# Minibinder variants against a GIY-YIG nuclease family protein

The target is a GIY-YIG nuclease family protein from Bacteroidota, possibly a single domain of it.

Target sequence: MFFVYILFSEKFDKYYVGQTNDFTDRLKRHNDGYDGFTKPYRPWIKALVLEKQTRAEAMELERKLKNLSKQRLIAFISKYRVE

Starting binder: SEEEDEESASKIMKELRKIIVKNTKAARKVYKNSKDKKEIKKAIRKAARASVKVAKLFDKLKKYKLSKKQKKVYSKLEDLYVELLVILQKLEKR

A model of the two together, with the target as the first chain:
């Protein structure tokens, strides 16, 4: 089981997109400062998590979401939750 | 030339709108109305193929200098693309 996740940094008003096979562990590692890219913008909270059956599917969705502007990423989260 | 760029970019944007609107509408209809797993799987495949083609066309547009009017159209196309991505993920959850 693979997960595509979107994190939100309230303090810095930033979003981060990633993929993992263990979301709970990955979120903890981001907030523990083990990733240099996300470390400066801690703390992070979950904005959205989507399950994928294969790593290829997770990587494809991760790529598509990473290519969205911040405005469109926010719209994706909002529309997915409601629609 | 700028004139050739504007004509070519407009053609790509019209194709983008056509593909996105058609496939989002079709996917939403299946999502809302279907309980047939085979029909849902077919809709997922169609929407996924459409999203790949749309991504490629957006990549082509990055090579053009867009006018102010065209930038507004581009922004609307991105909003429409988000809707296609959303419905694809919802179909996959069905």
């Amino acid at each position: 089981m693979f997960f595509v996740y979107i994190l939100f940094s309230e303090k810095f008003d930033k979003y981060y997109v990633g993929q993992t096979n263990d979301f709970t562990d990955r979120l903890k590692r981001h907030n523990d400062g083990y990733d240099g890219f996300t470390k400066p913008y801690r703390p992070w909270i979950k904005a959205l998590v989507l399950e994928k059956q294969t790593r290829a599917e997770a990587m494809e969705l991760e790529r598509k979401l990473k290519n969205l502007s911040k405005q469109r990423l926010i719209a994706f989260i909002s529309k997915y939750r409601v629609e | 030339s700028e004139e050739e760029d504007e004509e070519s970019a407009s053609k790509i944007m019209k194709e983008l709108r056509k593909i996105i609107v058609k496939n989002t509408k079709a996917a939403r209809k299946v999502y809302k109305n279907s309980k047939d797993k085979k029909e849902i799987k077919k809709a997922i495949r169609k929407a996924a193929r459409a999203s790949v083609k749309v991504a490629k066309l957006f990549d082509k547009l990055k090579k053009y200098k867009l006018s102010k009017k065209q930038k507004k159209v581009y922004s609307k196309l991105e909003d429409l693309y988000v809707e296609l991505l959303v419905i694809l993920q919802k179909l996959e959850k069905r």

All structures and effects on binding are computed predictions, untested by experiment.

Trial 1. Lys90Ala, in helix 3 of the binder, is predicted to diminish binding greatly. Lys90 lies against target Tyr80 and Glu83 and hydrogen-bonds to the backbone of both. With alanine, the binder cannot be placed reliably on the target, probably because a methyl group has neither the reach nor the hydrogen-bond donor of lysine. The starting binder remains the working design.

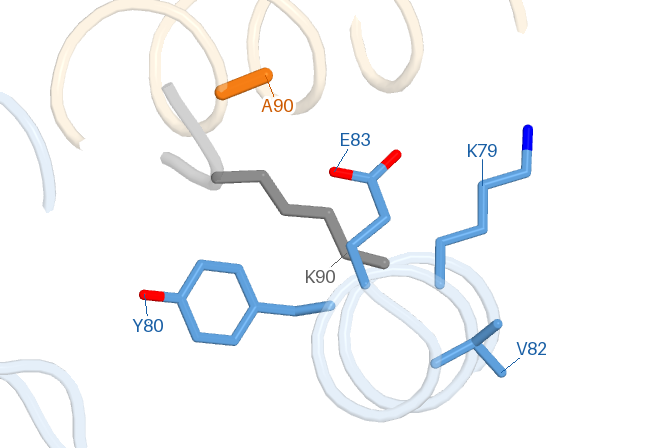
Lys90Ala near target Tyr80 and Glu83, with the old side chain in gray, the new one in orange and target residues in blue. Throughout, dashed lines are the polar contacts of just the one model drawn; the description keeps to bonds found in a majority of the models.

Trial 2. For Asp79Tyr, the predicted effect is strongly negative. Asp79, on binder helix 3, forms a salt bridge with target Arg72, whereas the tyrosine variant has no well-defined binding mode. Trading a compact carboxylate for a bulky, neutral ring likely deprives the arginine of a charge partner. Asp79 stays.

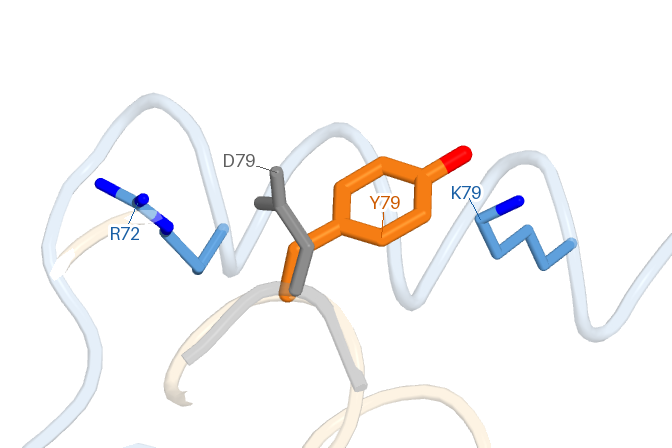
Asp79Tyr overlaid on the working design's pose, with target Arg72 and Lys79.

Trial 3. Glu78His is heavily disfavored by the calculation. Glu78, also on binder helix 3, rests against target Arg72 and gives it another salt bridge. The histidine variant yields no dependable model of the complex. Being mostly uncharged at neutral pH, histidine is presumably a poor stand-in for the acid, and it is not kept.

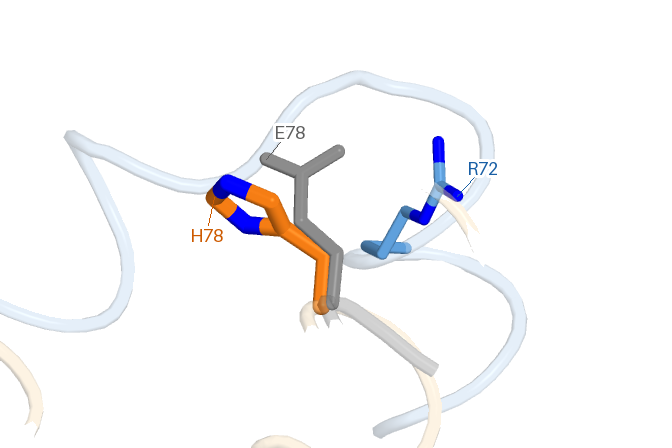
Glu78His overlaid on the working design's pose beside target Arg72.

Trial 4. With Glu78Gln, the binder is predicted to bind far more weakly. Glutamine retains roughly the size of glutamate and can still hydrogen-bond, but it cannot form the salt bridge to target Arg72, and the binder's placement becomes uncertain. Such a large loss from so conservative a substitution suggests that the charge itself matters. Glu78 stays.

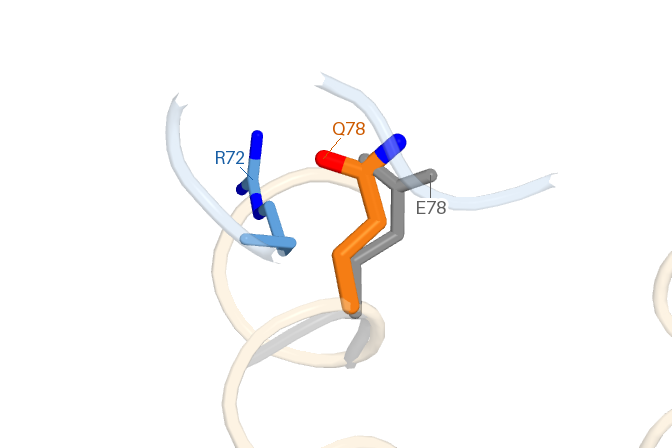
Glu78Gln and target Arg72, shown in the working design's pose.

Trial 5. Glu78Ile/Asp79Asn is predicted to destabilize the complex severely. Both binder acids that pair with target Arg72 become neutral, one hydrophobic and one polar, and no convincing arrangement of the chains emerges. The two effects cannot be separated, but the result fits a need for negative charge around this arginine. Neither substitution is kept.

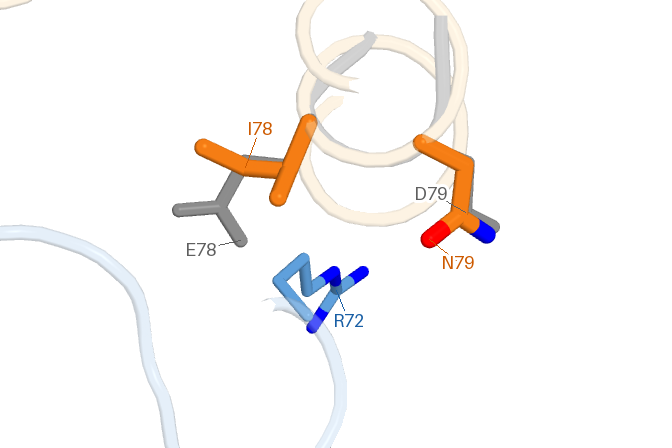
Glu78Ile/Asp79Asn superimposed on the working design's pose, with target Arg72.

Trial 6. Lys93Ala is predicted to boost binding. Position 93 lies near the end of binder helix 3, and both lysine and alanine only graze target Tyr80, so the contacts do not explain the gain. Removing a positive charge near a lysine-rich target surface might help, though this is conjecture. Lys93Ala enters the working design.

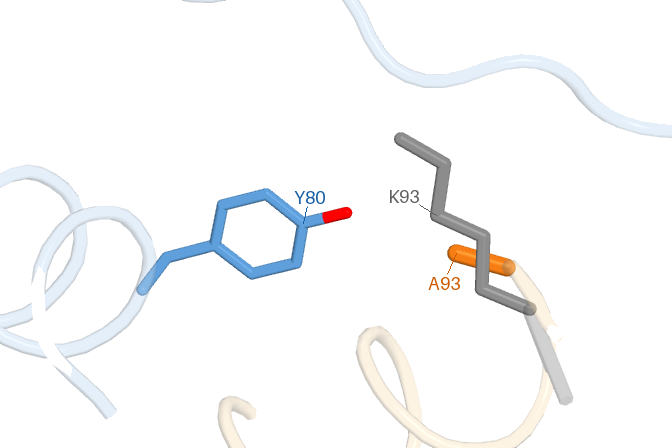
Lys93Ala beside target Tyr80.

Trial 7. The calculation strongly disfavors Asp79Tyr/Gln89Trp. On binder helix 3, Asp79 pairs with target Arg72, while Gln89 nestles among target Leu50, Leu61, Phe76 and Tyr80 and hydrogen-bonds to target Lys52. The variant cannot be positioned with any certainty. Tryptophan may be too large for that site, but Asp79Tyr was already very damaging alone, so the tryptophan's own effect is unknown. The pair is dropped.

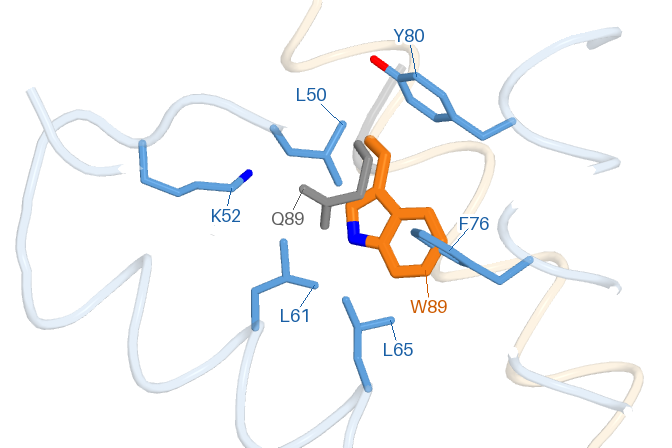
Gln89Trp overlaid on the working design's pose among target Leu50, Lys52, Leu61, Phe76 and Tyr80.

Trial 8. Lys11Glu/Ser51Leu has a large negative predicted effect. Lys11, in binder helix 1, makes no persistent contact with the target, while Ser51, in helix 2, hydrogen-bonds to target Lys64. The variant gives no trustworthy interface. Replacing the serine hydroxyl with a larger nonpolar group beside a charged lysine is the likelier cause, although neither substitution is tested alone. The working design is unchanged.

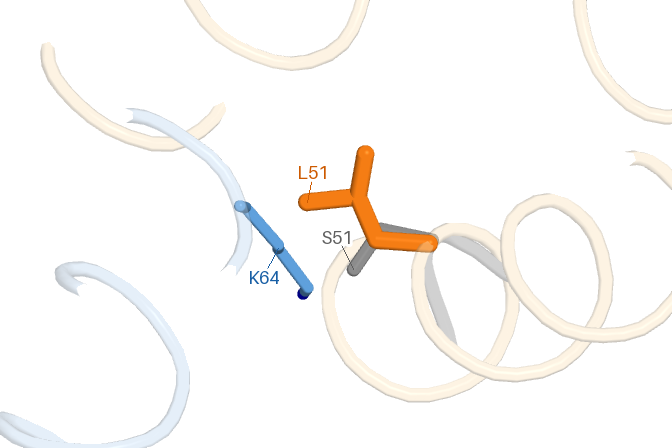
Ser51Leu and target Lys64, shown in the working design's pose.

Trial 9. Asp79Tyr/Leu85Lys is predicted to diminish binding sharply. Besides removing a salt bridge to target Arg72, it puts a charge on binder helix 3 where Leu85 meets the hydrophobic target residues Leu68 and Phe76. How this variant would sit on the target is unresolved. Lysine seems ill suited to that patch, but Asp79Tyr could account for the loss by itself. Both are set aside.

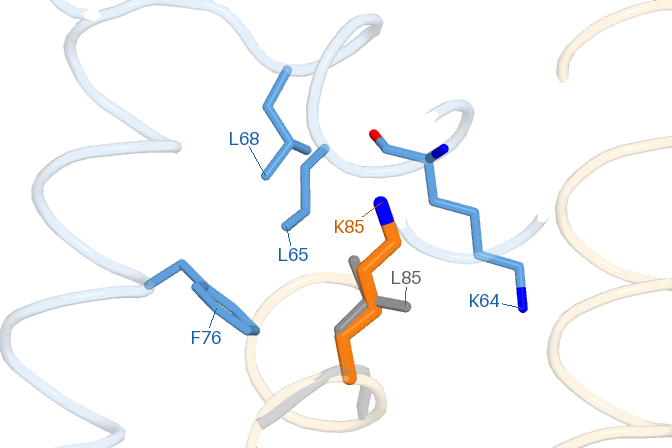
Leu85Lys superimposed on the working design's pose, with target Lys64, Leu65, Leu68 and Phe76.

Trial 10. Val86Asp is predicted to destabilize the complex greatly. Val86, on binder helix 3, sits against target Phe76 and Lys79, and with aspartate there is no reliable bound arrangement. Although a lysine is nearby, the cost of stripping water from a carboxylate next to a phenyl ring probably outweighs any attraction. Val86 stays.

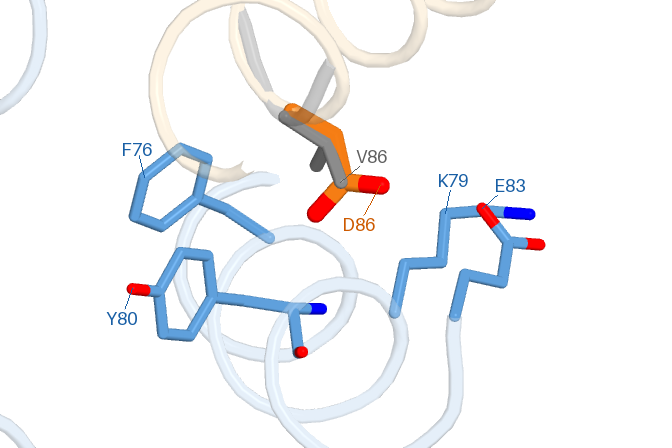
Val86Asp overlaid on the working design's pose near target Phe76, Lys79 and Tyr80.

Trial 11. With Val52Arg/Ala55Asp, the binder is predicted to bind far more tightly. On binder helix 2, Val52 only brushes target Glu60 and Lys64, and Ala55 has no lasting contact. After the change, binder Arg52 forms a salt bridge with target Glu60, and binder Asp55 forms one with target Lys64. The gain plausibly comes from complementing opposite charges one turn apart on a target helix, though each substitution's share is unknown. Both join Lys93Ala in the working design.

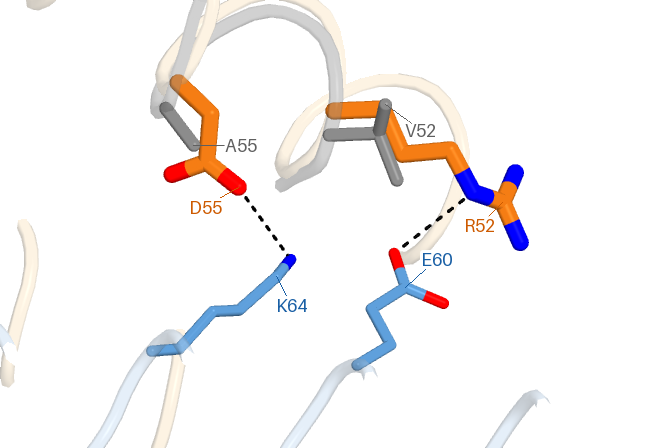
Val52Arg/Ala55Asp with target Glu60 and Lys64.

Trial 12. The predicted effect of Glu78Gln/Glu83Gly is strongly negative. On helix 3 of the working design, Glu78 pairs with target Arg72 and Glu83 leans on target Lys79. The variant binder shifts, so that its Gln78 lies against target Phe76 and Tyr80 and its Gly83 just skims target Lys64. Losing the salt bridge may free the helix to move, in keeping with trial 4, and glycine may also make it less stable. Neither substitution is carried forward.

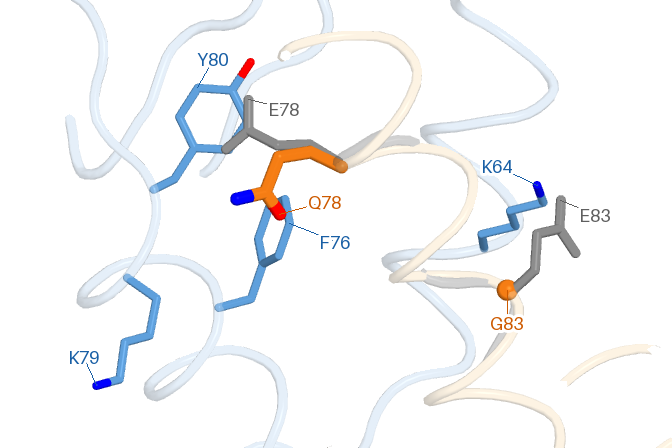
Glu78Gln/Glu83Gly with target Lys64, Phe76, Lys79 and Tyr80, the previous binder overlaid on the variant's pose.

Trial 13. Glu78Gln/Val82Phe is strongly disfavored by the calculation. It removes the charge of binder Glu78 from beside target Arg72 and enlarges binder Val82, which fits against target Arg72, Ala75 and Phe76 one turn along helix 3. No clear binding geometry results. Phenylalanine may crowd this spot, but the large penalty for Glu78Gln alone leaves that open. The working design stands.

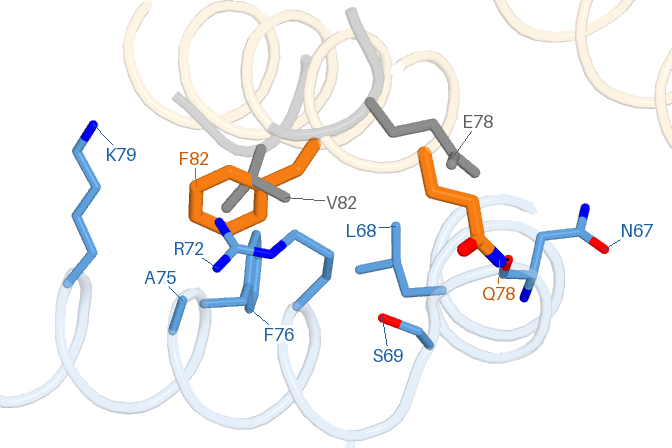
Glu78Gln/Val82Phe with target Leu68, Arg72, Ala75 and Phe76.

Trial 14. Arg28His is predicted to leave binding essentially unchanged. Arg28, in binder helix 1, has only marginal contact with target Glu83, and histidine makes no consistent contact at all. The position appears too peripheral to matter much, and the working design keeps arginine.

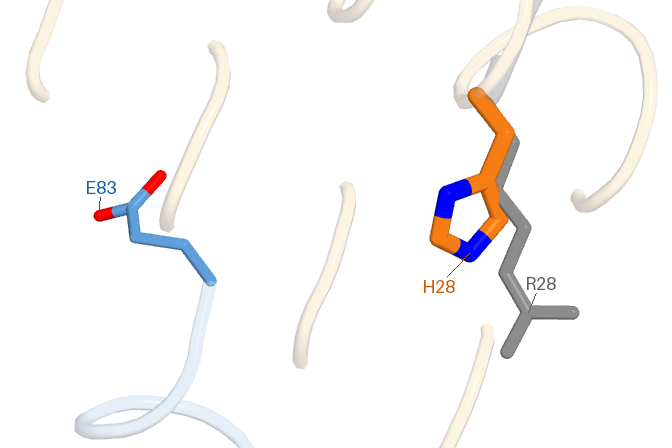
Arg28His with target Glu83.

Trial 15. Gln89Arg is predicted to diminish binding substantially. Arginine retains the glutamine's contacts with target Leu50, Leu61, Phe76 and Tyr80, but replaces the hydrogen bond to target Lys52 with a close approach of positive charges. The salt bridge between binder Arg52 and target Glu60 also disappears, suggesting that the local repulsion disturbs the wider interface. Gln89 stays.

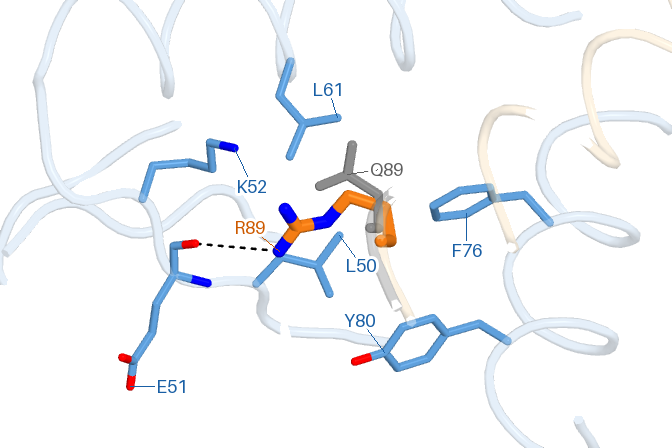
Gln89Arg among target Leu50, Lys52, Leu61, Phe76 and Tyr80.

Trial 16. The Gln89Asp variant is predicted to bind much more weakly. Aspartate forms a salt bridge with target Lys52 and a hydrogen bond with target Tyr80. It still lies against target Leu50 and Tyr80, but loses the contacts with target Leu61 and Phe76, and binder Glu92 now comes close to the similarly charged target Glu57. The shorter side chain probably fills this largely hydrophobic site too poorly for the new bonds to compensate, and the repulsion may add to the cost. The substitution is not kept.

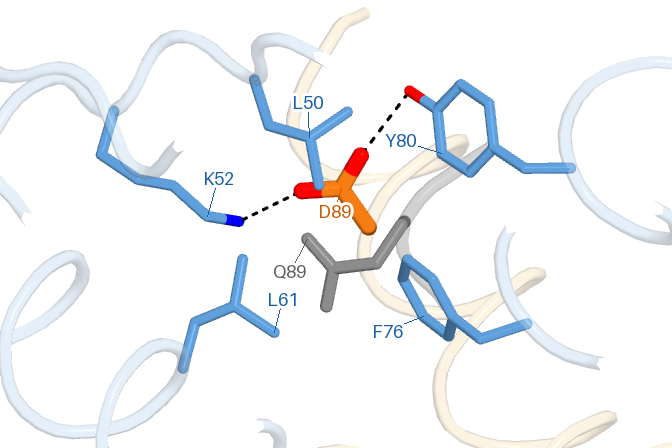
Gln89Asp among target Leu50, Lys52, Leu61, Phe76 and Tyr80.

The best design of the series is that of trial 11, which carries Val52Arg/Ala55Asp/Lys93Ala. It is predicted to bind far more tightly than the starting binder, through a confidently modeled interface.

Final binder: SEEEDEESASKIMKELRKIIVKNTKAARKVYKNSKDKKEIKKAIRKAARASRKVDKLFDKLKKYKLSKKQKKVYSKLEDLYVELLVILQKLEAR

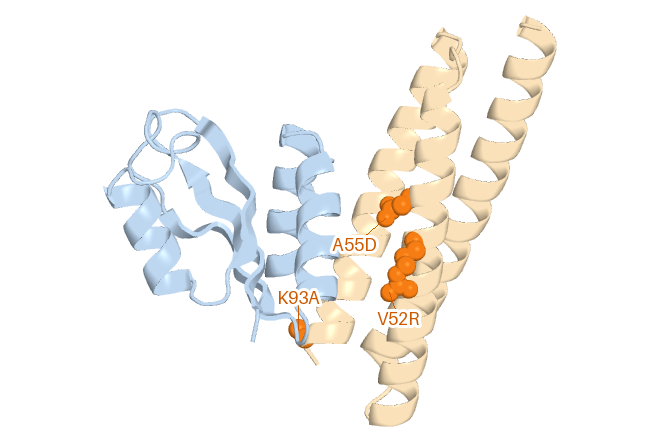
The whole final complex, with the target in pale blue, the binder in pale orange and the side chains of Val52Arg/Ala55Asp/Lys93Ala as orange spheres.

The predictions favor a binder whose helix 3 covers the hydrophobic patch around target Phe76 and Tyr80 with aliphatic side chains, here Val82, Leu85 and Val86. On one side of the patch, binder positions 78 and 79 do best as acids paired with target Arg72, which also hydrogen-bonds to binder Ser75. On the other, position 89 favors neutral glutamine, long enough to reach the hydrophobic residues while hydrogen-bonding to target Lys52, and position 90 favors a lysine that reaches the target backbone. Binder Glu92 adds a salt bridge to target Lys52, though neither it nor Ser75 is varied.

On binder helix 2, the favored combination is Arg52 facing target Glu60, with Ser51 and Asp55 facing target Lys64. At the edge of the interface, alanine is preferred to lysine at binder position 93. The predictions argue against neutralizing binder position 78 or 79, cutting back Lys90, placing an acid at 86, or putting arginine or aspartate at 89. Bulky residues at 51, 82 and 89, glycine at 83 and lysine at 85 also warrant caution, but they appear only alongside other substitutions.